Substitutions in a nanobody directed at a Leptospira SBBP repeat protein

The target was an SBBP repeat-containing protein from Leptospira interrogans, possibly a single domain of it. The site was a surface of strands, mixing aromatic, aliphatic and threonine side chains, with a loop alongside.

Target sequence: LDQALSGTQDLFVTKYDTGGNKQWTRLLGVAGQITQANGIASDSSGNTYLTGRTSGSLDGQALSGTQDLFVTKYDSGGNKQWTRLLGIAGVSTTAYGITSDSLGDLYSTGITSGNLDGQILTGTQDLFVLKYR

Starting nanobody (VHH) sequence: QVQLQESGGGLVQAGGSLRLSCAASGNTSGILVMGWYRQAPGKERELVAGIFIGGNTLYADSVKGRFTISRDNAKNTVYLQMNSLKPEDTAVYYCAVLSKGSGYRITANGYWGQGTQVTVSS

None of these binders was made or assayed, so every structure and binding effect was a prediction. Residues were numbered sequentially along each chain, not by an antibody scheme. Each variant was built on the best design so far, the incumbent, and compared with it. Substitutions always refer to the binder.

1. Phe52→Leu/Arg105→Lys was predicted to impair binding. In CDR2, Phe52 had rested against the target's Tyr96, Thr109, Gly110 and Leu127, while Arg105 in CDR3 had met the target's Gln119. The variant had no reliable pose, so its contacts could not be read, and neither substitution could be singled out.

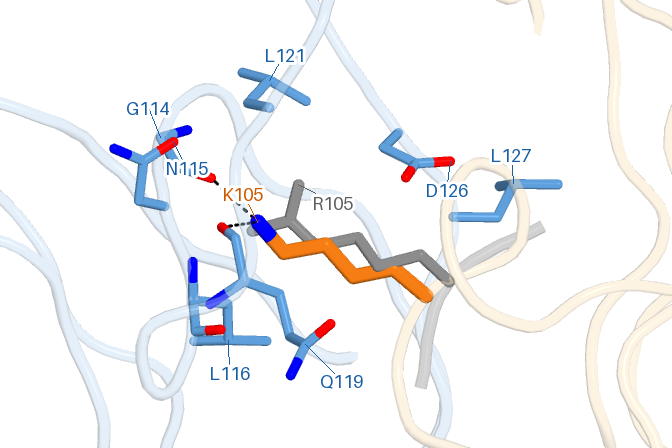
Arg105→Lys near the target's Leu116, Gln119 and Asp126, with the old side chain gray, the new one orange and target residues blue. The close-ups each come from a single predicted structure, whose polar contacts are dashed; the discussion ignores those that don't recur across predictions.

2. For Phe52→Ile, the computed effect on binding was unfavorable. Again no dependable pose emerged. Isoleucine is hydrophobic but lacks a broad, flat ring, which suggested that this patch of the target needed more than greasiness.

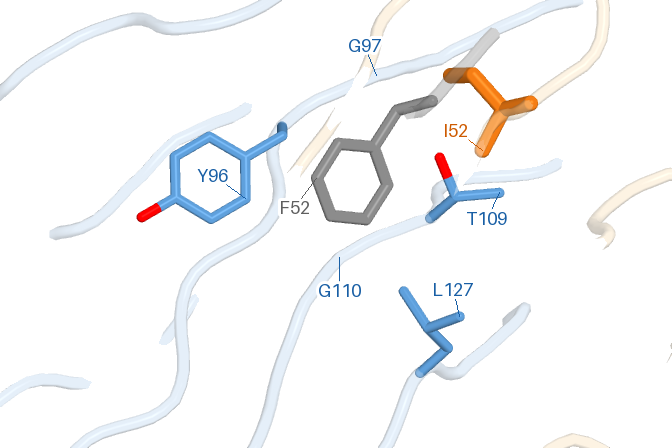
Phe52→Ile beside the target's Tyr96, Thr109, Gly110 and Leu127.

3. After Phe52→Ser/Thr107→Tyr, predicted affinity stood below the incumbent's. Ser52 only grazed the target's Thr109. In CDR3, Thr107 had hydrogen-bonded to the target's Thr122 and Asp126, whereas Tyr107 merely brushed Thr122. The binder's Leu58 reached target Leu127, but its Ile53 and Asn56 lost contacts. Either substitution could have been responsible.

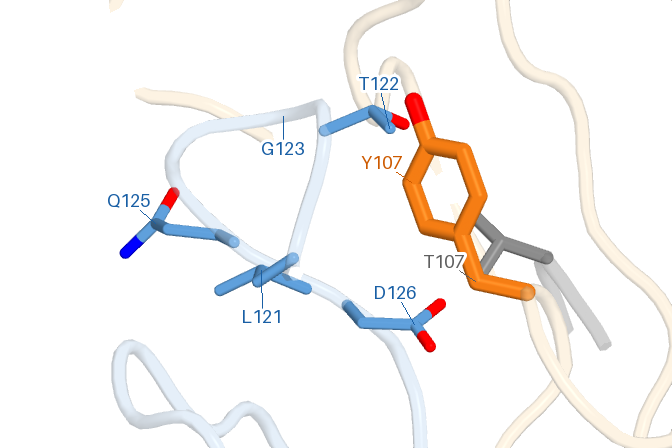
Thr107→Tyr near the target's Thr122 and Asp126.

4. With Gly54→Asp, modelled affinity slipped. This CDR2 glycine had made no lasting contact, and the aspartate only skimmed the target's Gly97 and Ile98. The neighboring Ile53 lost its packing on both, and the binder's Leu98 left target Phe128. A side chain here may have disturbed the seating of the loop.

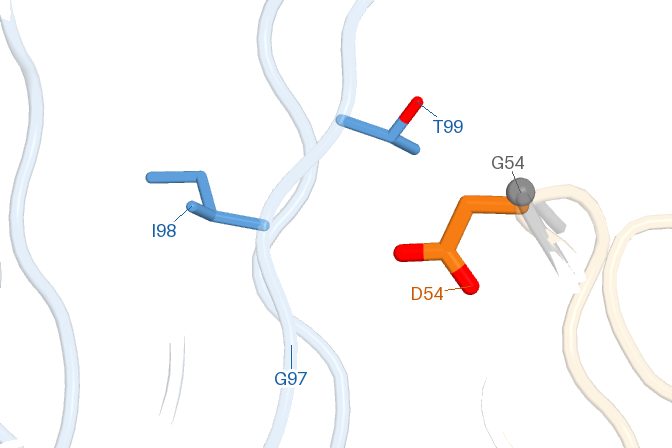
Gly54→Asp near the target's Gly97, Ile98 and Thr99, with the old binder laid onto the new pose.

5. Leu32→Lys/Phe52→Leu gave what was likely a poorer binder, with no trustworthy pose. Leu32 in CDR1 had lain against the target's Tyr107 and Val129, a plausibly awkward place for a charge. The ring at position 52 went too, so the causes could not be separated.

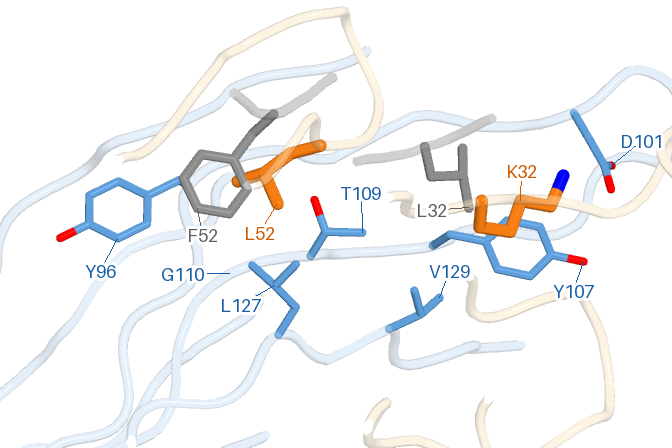
Leu32→Lys/Phe52→Leu with the target's Tyr96, Tyr107, Leu127 and Val129.

6. Lys100→Ala/Tyr104→Ser, both in CDR3, was predicted to be neutral for binding. Alanine touched the target's Tyr107 as lysine had. Serine gave up the tyrosine's hydrogen bond to target Asp117 and its packing on Asp117 and Gln119, but kept the main-chain bond to Val129. Neither long side chain appeared essential, and the incumbent stayed.

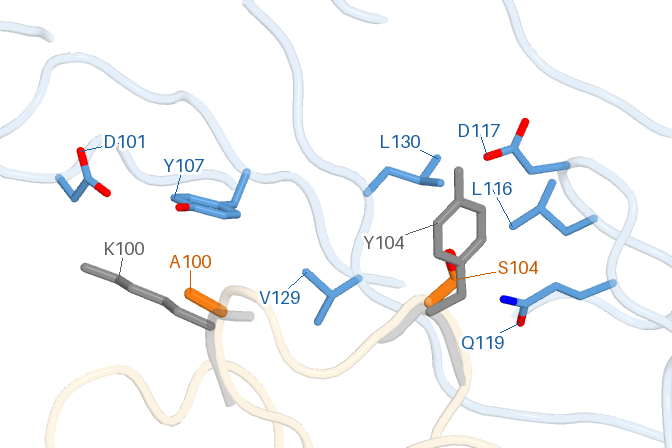
Lys100→Ala/Tyr104→Ser near the target's Tyr107, Asp117, Gln119 and Val129.

7. For Ile53→Gly, the computed verdict was an impaired binder. Isoleucine had lain along the target's Gly97, Ile98 and Thr99, and glycine held no stable contact. The lost nonpolar packing probably explained the result, though a more flexible CDR2 could have contributed.

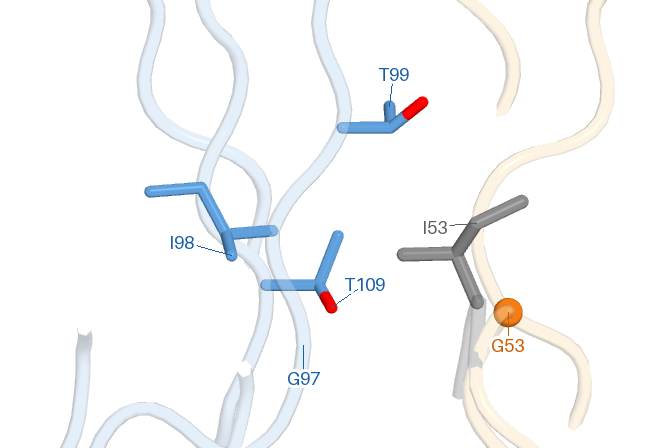
Ile53→Gly beside the target's Gly97, Ile98 and Thr99.

8. The predicted effect of Leu32→Glu/Leu98→Val was unfavorable. Glu32 hydrogen-bonded to the target's Thr99 and touched Thr109 and Val129, but left Tyr107. In CDR3, the shorter Val98 kept target Val129 and no longer reached Phe128, while the binder's Ile53 lost target Ile98. The new hydrogen bond apparently did not repay the lost packing.

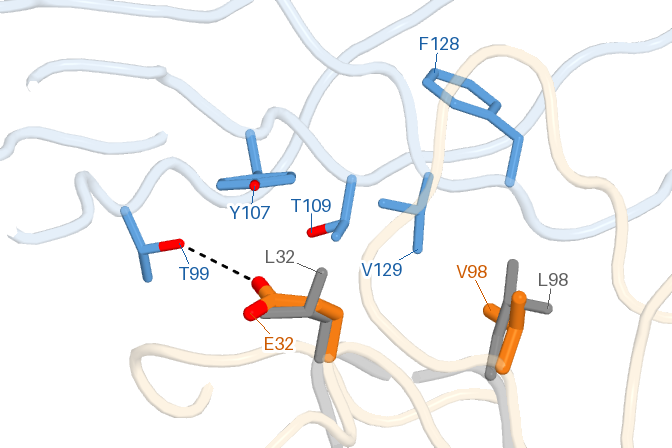
Leu32→Glu/Leu98→Val with the target's Thr99, Tyr107, Phe128 and Val129.

9. Gly50→Glu/Gly103→Ala left modelled affinity below the incumbent's. Gly50 in CDR2 had scarcely met the target's Leu127, and glutamate pressed against it. In the framework, Tyr37 lost its hydrogen bonds to target Asp126 and the Leu127 backbone, and Leu47 left target Ile111. Ala103 in CDR3 grazed target Val129, much as glycine had. A charge against leucine was the likelier culprit, though it was not isolated.

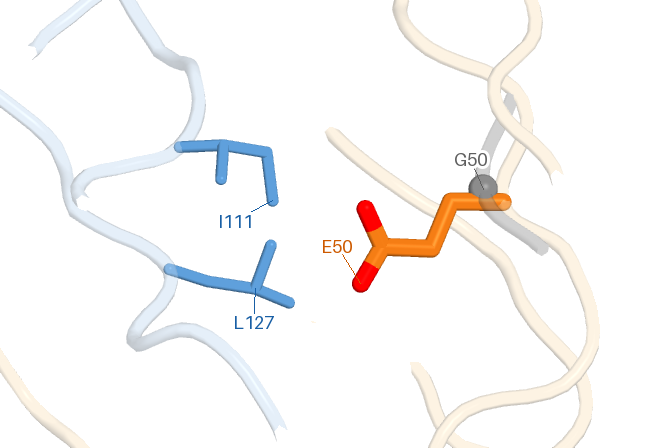
Gly50→Glu beside the target's Ile111 and Leu127.

10. When Phe52→Leu was made alone, predicted affinity fell. Leucine kept the target's Tyr96, Thr109 and Gly110 but not Leu127. New packing of the binder's Val33 on target Val129, and of Ile53 on Thr109, did not compensate. The ring seemed valuable for spanning from Tyr96 to Leu127.

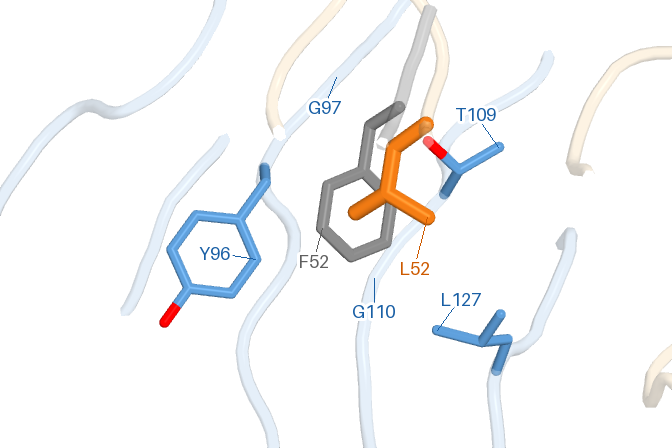
Phe52→Leu among the target's Tyr96, Thr109, Gly110 and Leu127.

11. Gly50→Leu/Thr107→Ser was likely on par with the incumbent, which was retained. Leu50 settled on the target's Ile111, while Ser107 lost the threonine's bonds to Thr122 and Asp126. The framework contacts lost in variant 9 disappeared here too, so their loss did not always bring a net penalty. The new hydrophobic contact may have offset it.

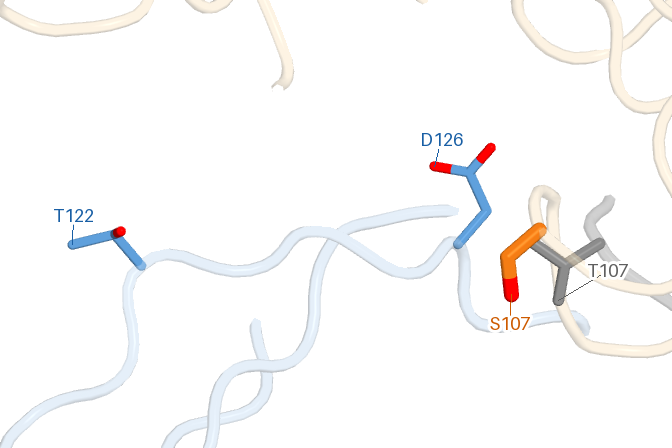
Thr107→Ser near the target's Thr122 and Asp126.

12. Gly54→Val was predicted to be strongly detrimental to binding, and no credible pose was found. Since aspartate had also done poorly, the position seemed to need glycine itself, either for room or for a backbone conformation that branched valine would particularly resist.

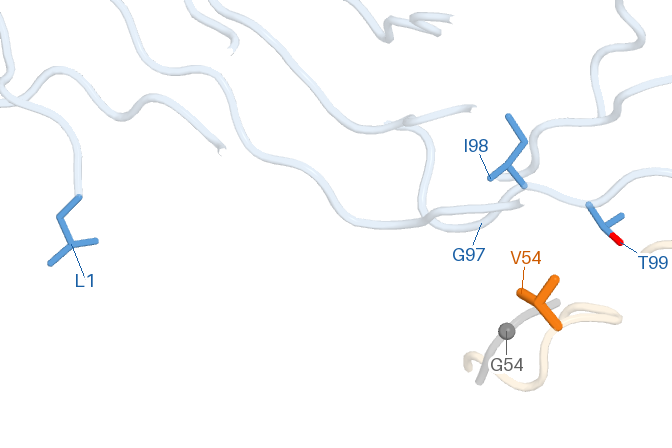
Gly54→Val near the target's Gly97, Ile98 and Thr99.

13. For Gly103→Arg, the computed verdict was an improved binder, and it became the incumbent. Glycine had brushed the target's Val129, and arginine made no persistent contact, so the contacts did not explain the gain. A stiffer CDR3 or attraction to nearby acidic residues remained conjectures.

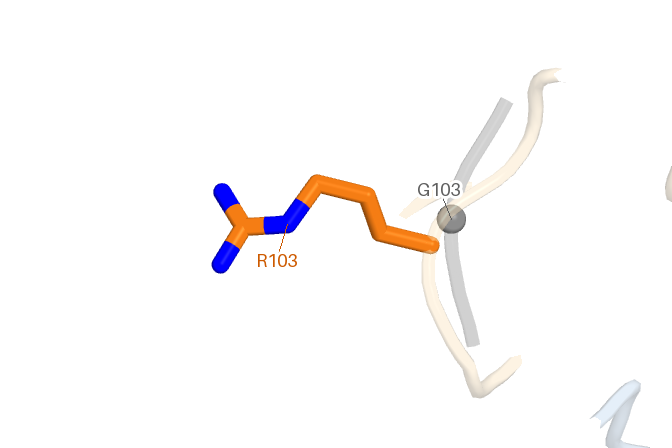
Gly103→Arg, with no target residue close enough to be drawn.

14. The modelled effect of Phe52→Val was unfavorable. Valine touched the target's Tyr96 and Thr109 but missed Gly110 and Leu127. The binder's Ile53 gained packing and a backbone hydrogen bond at Thr109, yet this smaller side chain, like the others, seemed unable to replace the ring.

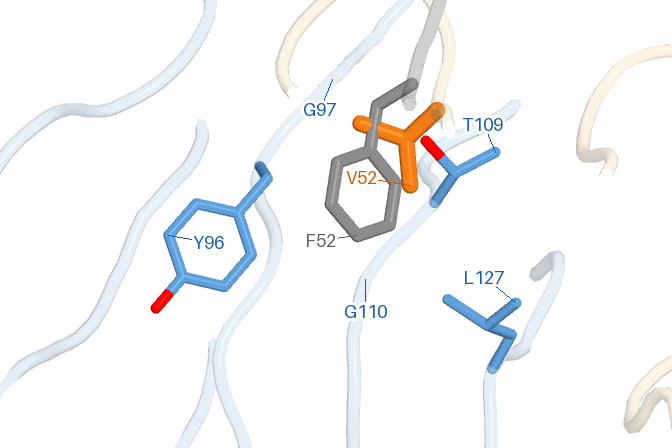
Phe52→Val among the target's Tyr96, Thr109, Gly110 and Leu127.

15. After Asn109→Tyr, predicted affinity stood level with the incumbent's, and the substitution was not kept. Both CDR3 side chains only skimmed the target's Gln119, although the binder's Tyr104 lost its packing on target Leu130. The added ring apparently found little to engage.

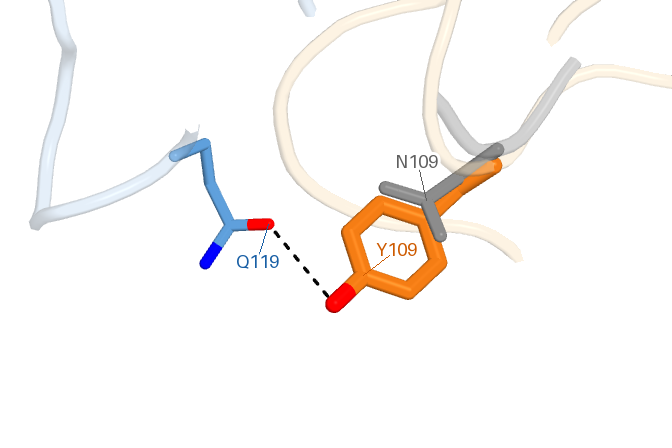
Asn109→Tyr near the target's Gln119.

16. With Tyr104→Val, computed affinity was preserved, and the incumbent stayed. Tyrosine had packed against the target's Asp117, Gln119 and Leu130. Valine instead leaned on Val129 and kept the main-chain bond to it, while the binder's Arg103 took up Leu130. As with serine earlier, the ring looked dispensable.

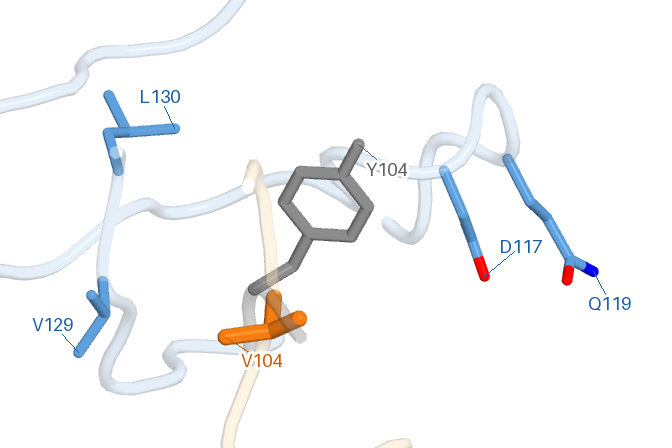
Tyr104→Val near the target's Asp117, Gln119, Val129 and Leu130.

17. Lys100→Ala/Tyr104→Val gave what was likely a better binder, and it became the incumbent. Ala100 still met the target's Tyr107. Val104 now nestled against target Leu116, Asp117 and Leu130, its backbone bonding to Gln119 instead of Val129. The binder's Tyr37 and Arg45 gained target Thr122 and its Leu98 gained Leu127, while Ile106 left Leu127 and Thr107 lost its backbone bond to Asp126. CDR3 seemed to have shifted along the target strand. Valine alone had been neutral, so Ala100 mattered, but whether it would have sufficed alone was unknown.

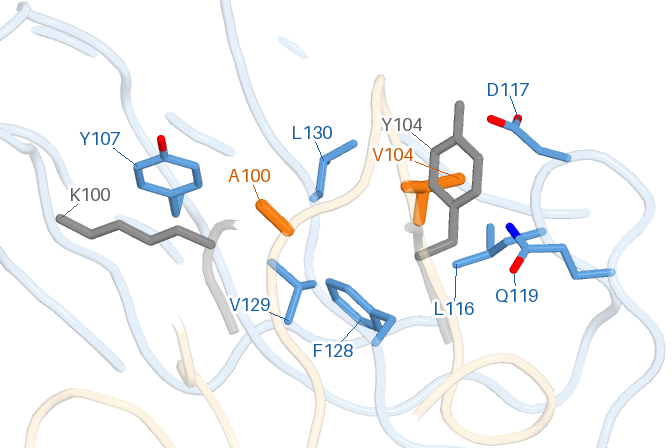
Lys100→Ala/Tyr104→Val with the target's Tyr107, Leu116, Asp117, Gln119 and Leu130.

18. Gly50→Tyr was predicted to be strongly detrimental to binding. The ring packed on the target's Leu127, but the binder's Val33 lost both Leu127 and Thr109, and Tyr37 lost Thr122. Fresh CDR3 contacts with target Gln119, Val129 and Leu130 did not make up for this. Leucine had been tolerated in a paired variant, so tyrosine was probably too bulky or rigid for the space.

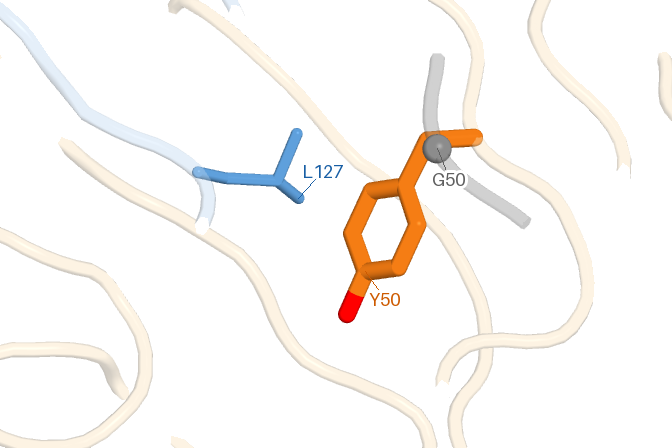
Gly50→Tyr beside the target's Leu127.

The best design overall was variant 17, carrying Lys100→Ala/Gly103→Arg/Tyr104→Val. It was predicted to bind far better than the starting nanobody, with a confidently modelled interface.

Final sequence: QVQLQESGGGLVQAGGSLRLSCAASGNTSGILVMGWYRQAPGKERELVAGIFIGGNTLYADSVKGRFTISRDNAKNTVYLQMNSLKPEDTAVYYCAVLSAGSRVRITANGYWGQGTQVTVSS

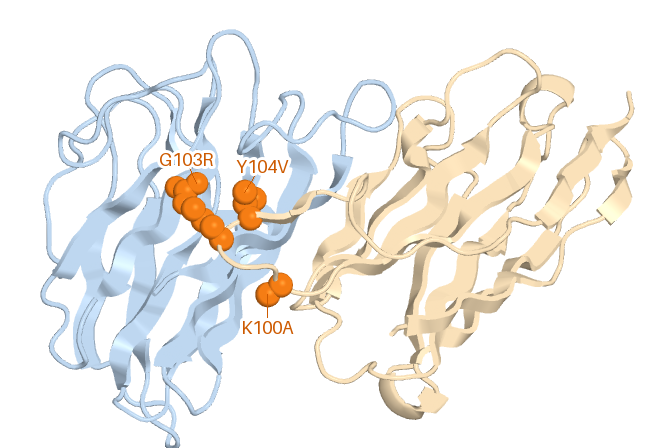
The whole final complex, with the target pale blue, the binder pale orange and the side chains that differ from the start as orange spheres.

What, then, did this target want? The predictions favored a hydrophobic center: the binder's Phe52 spanning target Tyr96 to Leu127, with Ile53 along target Gly97 to Thr99. Leucines at binder positions 32 and 98 covered target Tyr107, Phe128 and Val129, though they were changed only in pairs. Around this center, the binder's Tyr37 and Asn56 supplied hydrogen bonds.

In CDR3, the predictions favored arginine at 103, with compact alanine and valine together at 100 and 104. In the final model, Arg103 formed a salt bridge with target Asp117, and the CDR3 backbone hydrogen-bonded to target Leu127, Val129 and Lys131.

The predictions argued against smaller side chains at 52, stripping the side chain from 53, replacing Gly54 and placing an aromatic ring at 50. More tentatively, they disfavored charges at 32 or 50, where the binder faced nonpolar parts of the target.